Biochemist: The target is a DUF559 domain-containing protein from Tsukamurella, possibly a single domain of it: MGDGSKRSAESSARRGQRKLAEHLADHDGVITRSAALRLGLSSSAIDRLVQAKLWIGLGGGVYLSATHTFTDEARLRAAAGATGGAVDGAAAAWWHGIAMSPPDSVSLTVPRSHRRAPTVPYLLEVHRRDLLPADLDVVRGLSVTAAPLAALESAAVGGSALLDRALQEGIVTVGGLTAAMTRNAGRRGMAEARRVLAVIAGDAESEAERLFQRMLELHHLTGWRAQFPFGVYSIDFAFPAHRLAIEIDGWAFHCTPERAMNDARKQKPGPRRMASPPVRLASARR

The starting design is a 63-residue minibinder: MRLWELARLIREWSLENSRNGGVRFDYLRVYYDSSGRRRYQFNFEYRSSRGIGYVPIYLYEYD

Predicted complex (target, then binder):
Amino acid sequence: MGDGSKRSAESSARRGQRKLAEHLADHDGVITRSAALRLGLSSSAIDRLVQAKLWIGLGGGVYLSATHTFTDEARLRAAAGATGGAVDGAAAAWWHGIAMSPPDSVSLTVPRSHRRAPTVPYLLEVHRRDLLPADLDVVRGLSVTAAPLAALESAAVGGSALLDRALQEGIVTVGGLTAAMTRNAGRRGMAEARRVLAVIAGDAESEAERLFQRMLELHHLTGWRAQFPFGVYSIDFAFPAHRLAIEIDGWAFHCTPERAMNDARKQKPGPRRMASPPVRLASARR
Amino acid sequence: MRLWELARLIREWSLENSRNGGVRFDYLRVYYDSSGRRRYQFNFEYRSSRGIGYVPIYLYEYD
């Protein structure tokens, strides 16, 4: 038994312990059995940790290190680890920073082929649905529904305040929300989320209409008509003698120039051509 | 009054007035419809209790 061989084995064991400690610190004290095996623990080593009460079983092959508190973050990680699913709804909204409080129940999305939910010591709600990749994300190592879908699903229950917050914080864009609504048309909560988003867009459009009318009046422009009938539609402001139309679109709420260009909703008739990237002319914001 | 004249007036007003309120002129985009006719899109940024957003105003000649 050589001296270098003994030191090499001890160095490997110290690296293994360091990797495990780093994993637990990075995952709120939570580890799955499969992750422990990948880190080099044997099945018998895992069993000894549980028997010694150094690891606490959370169900579904998930454990909490006894040196860590069972936090709300740990609860979401444990639920995802036990199901292989993506945290959704209010739990995902909280994880993204959209909601300020964690929910009492952890909700997740698993594929429609998912066979059984594990028995766990916390409230768990499992939704079987096949989400498209654009509606899934990994945030701080947690599988979670993407922020736009999480915001829409939370607004369907909690109202416009969560959508307003998500938009204000830059967590989502109107274009992102619109795309997520389209991908998930007919799913639970999308009709209510659409109604909430439409109110937000309508407020912006109404304010812009008032400001624009003041501009017309300030410059003493005449010959215009508001809400001018045109077939089955109306034009927001028209100069009929010159056949000039002015239309105001509230659907671009919370867009940068690049976000506005990627948003296909509320396009006026006719092809859209980009001569150059949009440039901010008067904005002081960053 | 012609299309370009109104577009120029709106642009000038937007630059002068965007600094005095919660509505700020962001940019102007020029594009063409399927018939090759010129259209203008004036994008305003505005700030409200609901956040920061953009409101496009489209100016065009109709038939």

Where do they meet?

Structural biologist: The binder's third strand pairs with an exposed target strand through backbone hydrogen bonds running from R243 to D249. Its helix rests against hydrophobic target residues, including F212, M215, F239 and L244. Any residue numbered above 63 belongs to the target. The structures are computed, and every verdict on binding is a prediction from scoring a modeled interface.

Biochemist: How does the candidate with M1H, R47E and Y58S fare?

Structural biologist: It is predicted to impair binding. At the N-terminus, H1 loses methionine's contacts with target F239 and H242. On the third strand, S58 keeps the backbone pairing with E247 and adds a hydrogen bond to D249, while position 47 has no stable contact either way. The pose also moves, as it does in every candidate we discuss, so no single substitution can be blamed. The starting design remains the parent sequence.

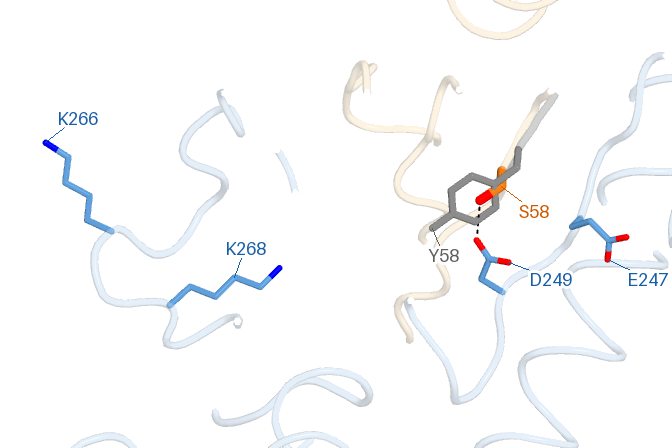
Y58S near target E247 and D249, with the old side chain gray, the new one orange and target residues blue. Only one of the repeated predictions is pictured each time, with dashes for its possible hydrogen bonds; the text goes by what most predictions agree on, which may be fewer bonds.

Biochemist: What about R24E with R39M?

Structural biologist: Predicted affinity is essentially unchanged, so the parent sequence stays. These positions, on the first and second strands, make no lasting target contact before or after, which may explain why even a charge reversal is tolerated.

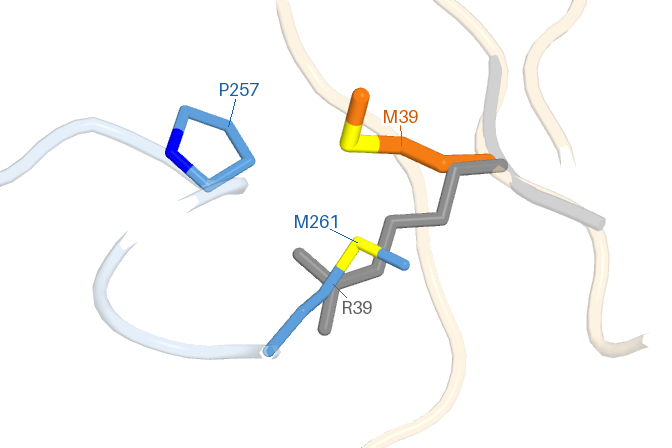
R39M near target P257 and M261, with the old binder laid onto the new pose.

Biochemist: And D26L, R50K and Y58R?

Structural biologist: The score is about level, and they are not kept. R58 forms a salt bridge with target D249. Meanwhile the loop residue K50 bridges only D203, where arginine also reached D164, and L26 loses a marginal contact with P257. Gains and losses may cancel, or each may be small.

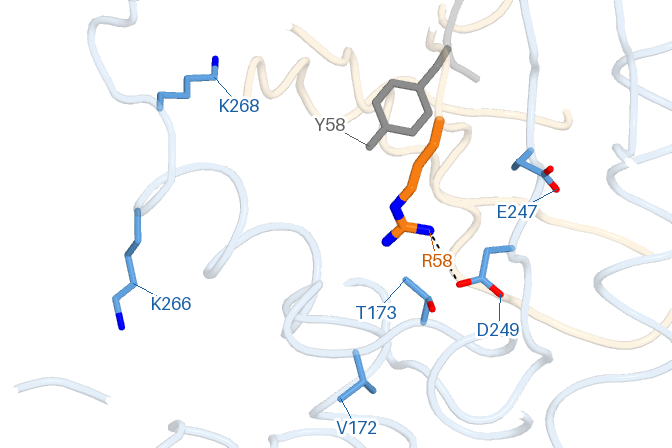
Y58R near target E247 and D249.

Biochemist: What happens with L3M and R29K?

Structural biologist: There is no clear predicted change, and the parent sequence stands. In the helix, M3 lies against target L244 as leucine does. On the first strand, K29 drops arginine's close approach to the like-charged R272, but also its contact with M274.

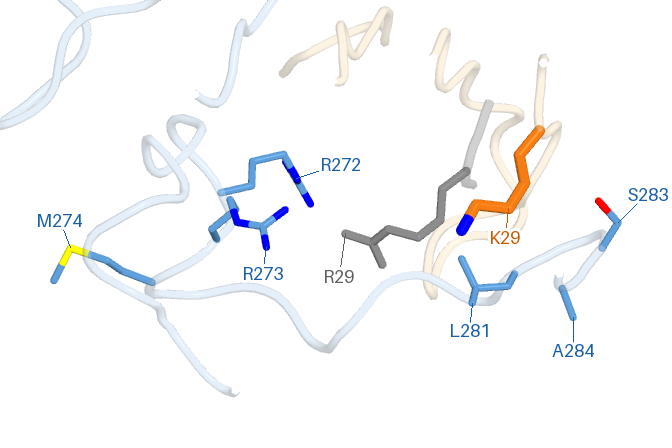
R29K near target R272 and M274.

Biochemist: How do F25L and R50S compare?

Structural biologist: They are computed to be neutral and are left behind. Position 25 has no persistent contact with either side chain. S50 gives up both salt bridges and only grazes target D164, which suggests those ion pairs contribute little. Charges at a protein surface often gain about as much from water as from each other.

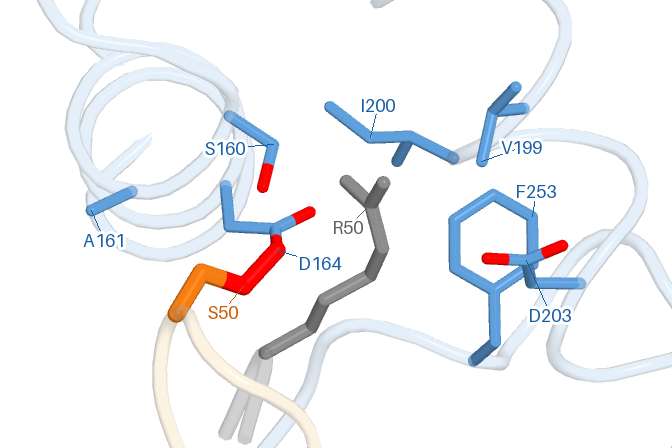
R50S near target D164, I200 and D203.

Biochemist: What do L3M, Y60F and D63E do?

Structural biologist: This candidate roughly ties the parent sequence and does not replace it. Without tyrosine's hydroxyl, F60 loses a hydrogen bond to target E247, yet it keeps the backbone pairing with A245 and the ring contacts with both residues. The hydroxyl therefore looks dispensable. M3 again meets L244, and the terminal E63 only brushes the target.

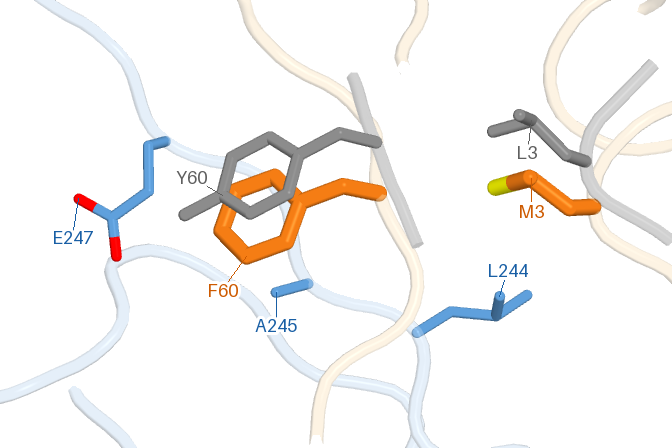
Y60F and L3M with target L244, A245 and E247.

Biochemist: And F25Y, S48K and Y58N?

Structural biologist: Predicted binding holds steady, so nothing is carried forward. K48 adds a salt bridge from the loop to target D164, while Y25 stays out of contact. N58 preserves the backbone pairing with E247, suggesting that this position does not need an aromatic ring.

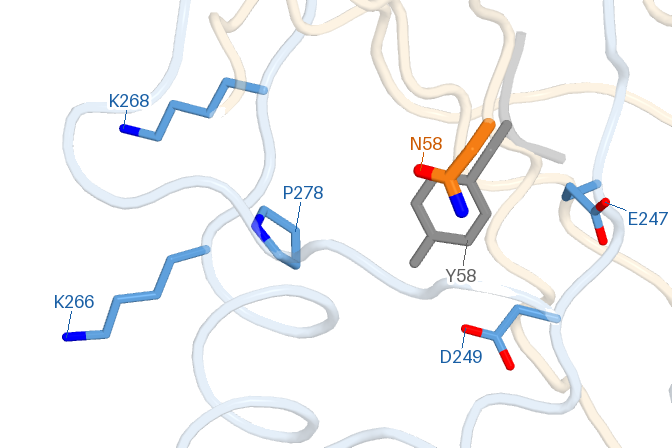
Y58N near target E247 and D249.

Biochemist: What is the verdict on L3M, R39M and Y46Q?

Structural biologist: A predicted loss, so we keep the parent sequence. On the second strand, Y46 packs against target A204 and E207. Glutamine hydrogen-bonds to E207 but no longer covers A204. M3 still meets L244, and M39 now reaches P277. Both methionines appear in neutral candidates, so losing the broad aromatic surface is the likeliest cause, though Y46Q is never tested alone.

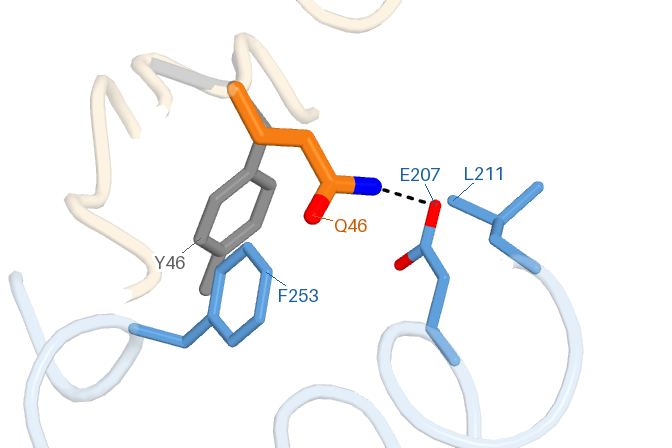
Y46Q near target E207 and L211, with the old binder laid onto the new pose.

Biochemist: How about M1S, I10T and L59F?

Structural biologist: They make little difference to the score and are not adopted. S1 loses the contacts with target F239 and H242, although binder R2 picks up H242. In the helix, T10 keeps F212 and adds M215. On the third strand, the larger F59 reaches F212 and I246, while neighboring I57 loses F212. The hydrophobic packing seems redistributed without a net gain.

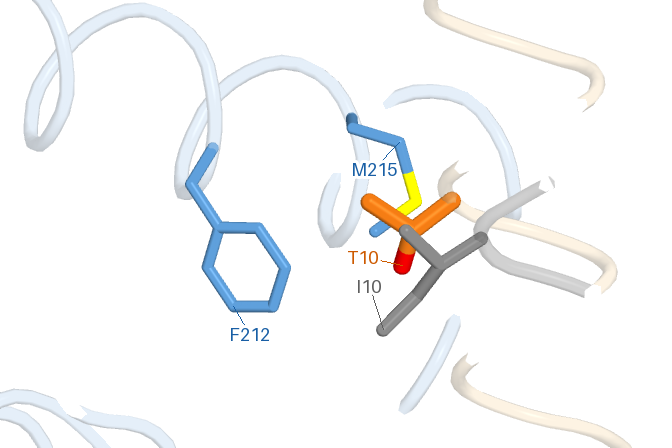
I10T beside target F212 and M215.

Biochemist: What comes of D26L, Y27R and R50S?

Structural biologist: Predicted affinity barely moves, and the parent sequence is retained. The two first-strand substitutions remove contacts with target P257, and S50 again forfeits the salt bridges to D164 and D203. Neither patch appears essential.

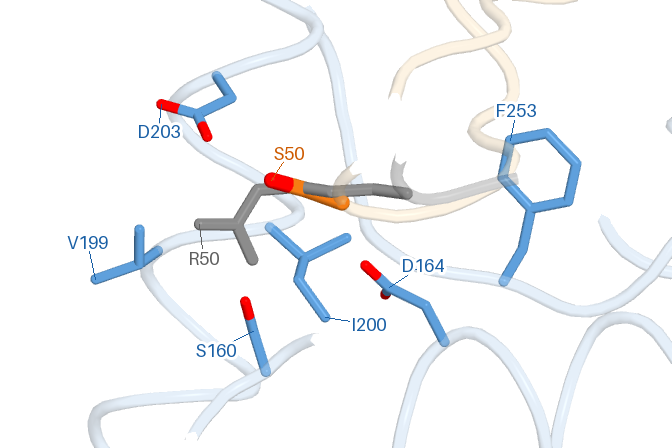
R50S near target D164, I200 and D203.

Biochemist: And G53L, P56R and Y58R?

Structural biologist: Together they are predicted to improve binding, and this becomes the parent sequence. All three lie on the third strand. Where glycine only skims target C255, L53 packs against A204, E207, A208, G250 and W251. R56 and R58 keep their backbone hydrogen bonds, and both form salt bridges with D249. The strand pairing also extends, with binder I52 now bonded to F253.

Y58R appears earlier in a neutral candidate, so the new leucine packing and the replacement of proline, which fits strands poorly, are plausible contributors. Their shares cannot be separated.

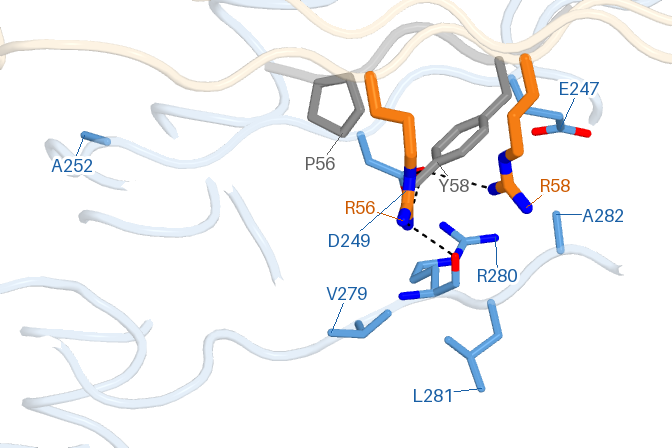
Y58R and P56R near target E247, D249 and A252.

Biochemist: What do Y27R and R50K do on that background?

Structural biologist: The computed effect is negligible, and neither is kept. Position 27 now lacks a stable contact with either side chain. K50 retains the salt bridge to target D203 but loses arginine's links to D164 and I200, again suggesting a tolerant loop position.

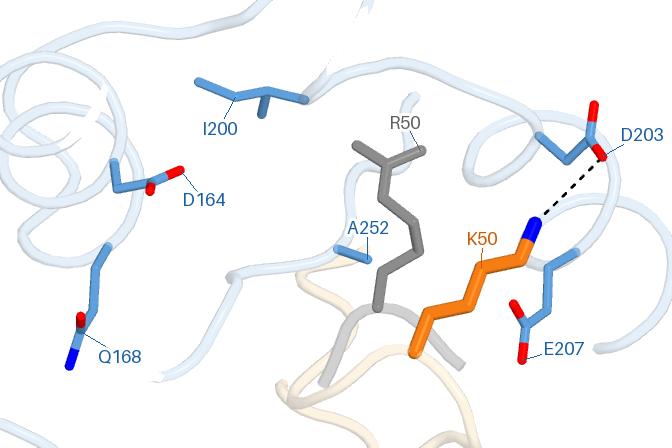
R50K near target D164, I200 and D203.

Biochemist: How do I10V and V23M fare?

Structural biologist: The candidate is superior by the score and takes over as the parent sequence. V10 rests on target F212 just as isoleucine does, and position 23, on the first strand, has no consistent contact before or after. The contacts do not explain this gain.

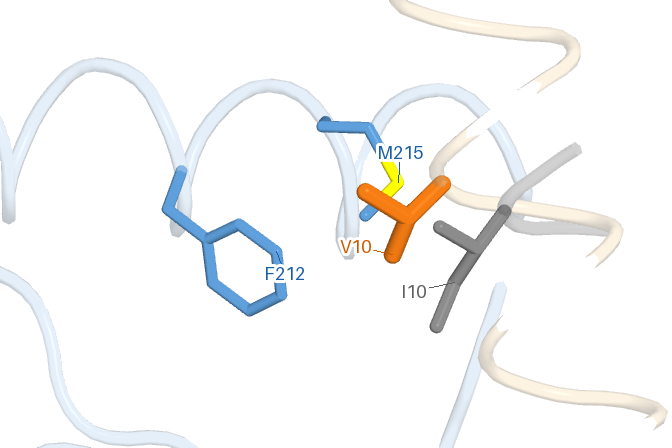
I10V beside target F212 and M215.

Biochemist: What about M1R with R58E?

Structural biologist: Predicted affinity decreases, so both are dropped. R1 loses the contacts with target F239 and H242. E58 keeps its backbone pairing but loses the D249 salt bridge and the packing against E247, placing a negative charge by two acidic residues. Since the M1S candidate sheds the same N-terminal contacts without a net penalty, charge repulsion is the more plausible cause, though it is not isolated.

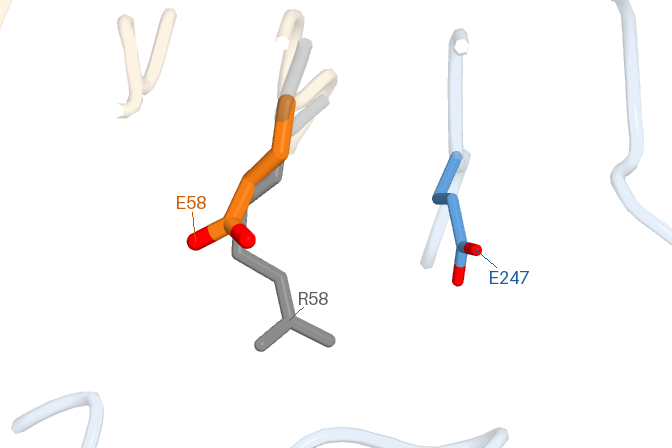
R58E near target E247, with the old binder laid onto the new pose.

Biochemist: Which design is best overall?

Structural biologist: The one carrying I10V, V23M, G53L, P56R and Y58R. It is far superior to the start by the score, and its interface is modeled with confidence: MRLWELARLVREWSLENSRNGGMRFDYLRVYYDSSGRRRYQFNFEYRSSRGILYVRIRLYEYD

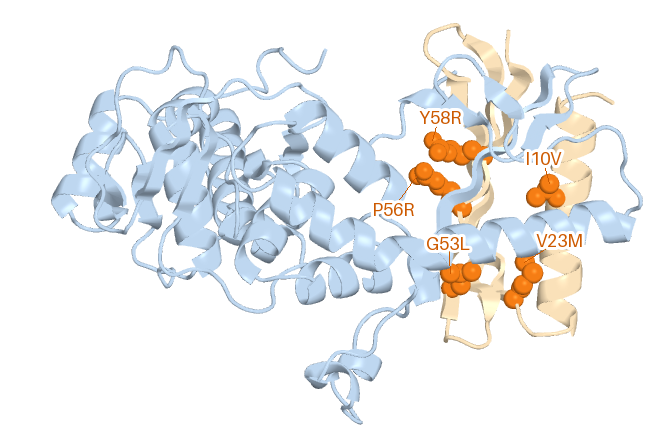
The whole final complex, with the target pale blue, the binder pale orange and side chains that differ from the start as orange spheres.

Biochemist: So what does this target want from a binder?

Structural biologist: The predictions favor a long strand, binder residues 52 to 62, paired with the target's backbone from F253 to R243. Along it they favor a hydrophobic side chain such as leucine at 53, against A204, A208 and W251, and arginines at 56 and 58, by D249. Aromatic rings at 60 and 62 cover the stretch around A245, although 62 is never varied.

Beside the strand, the best model uses nonpolar helix residues at 3, 6, 10 and 13 to cover L244, F239, F212 and M215, with F44 and Y46 on L211. Loop position 50 and positions 24 to 27 appear tolerant, and an extra polar contact does not reliably bring a predicted gain. With the caveat that these substitutions come in groups, the predictions argue against an acidic residue at 58 and against trading the ring at 46 for a polar side chain such as glutamine.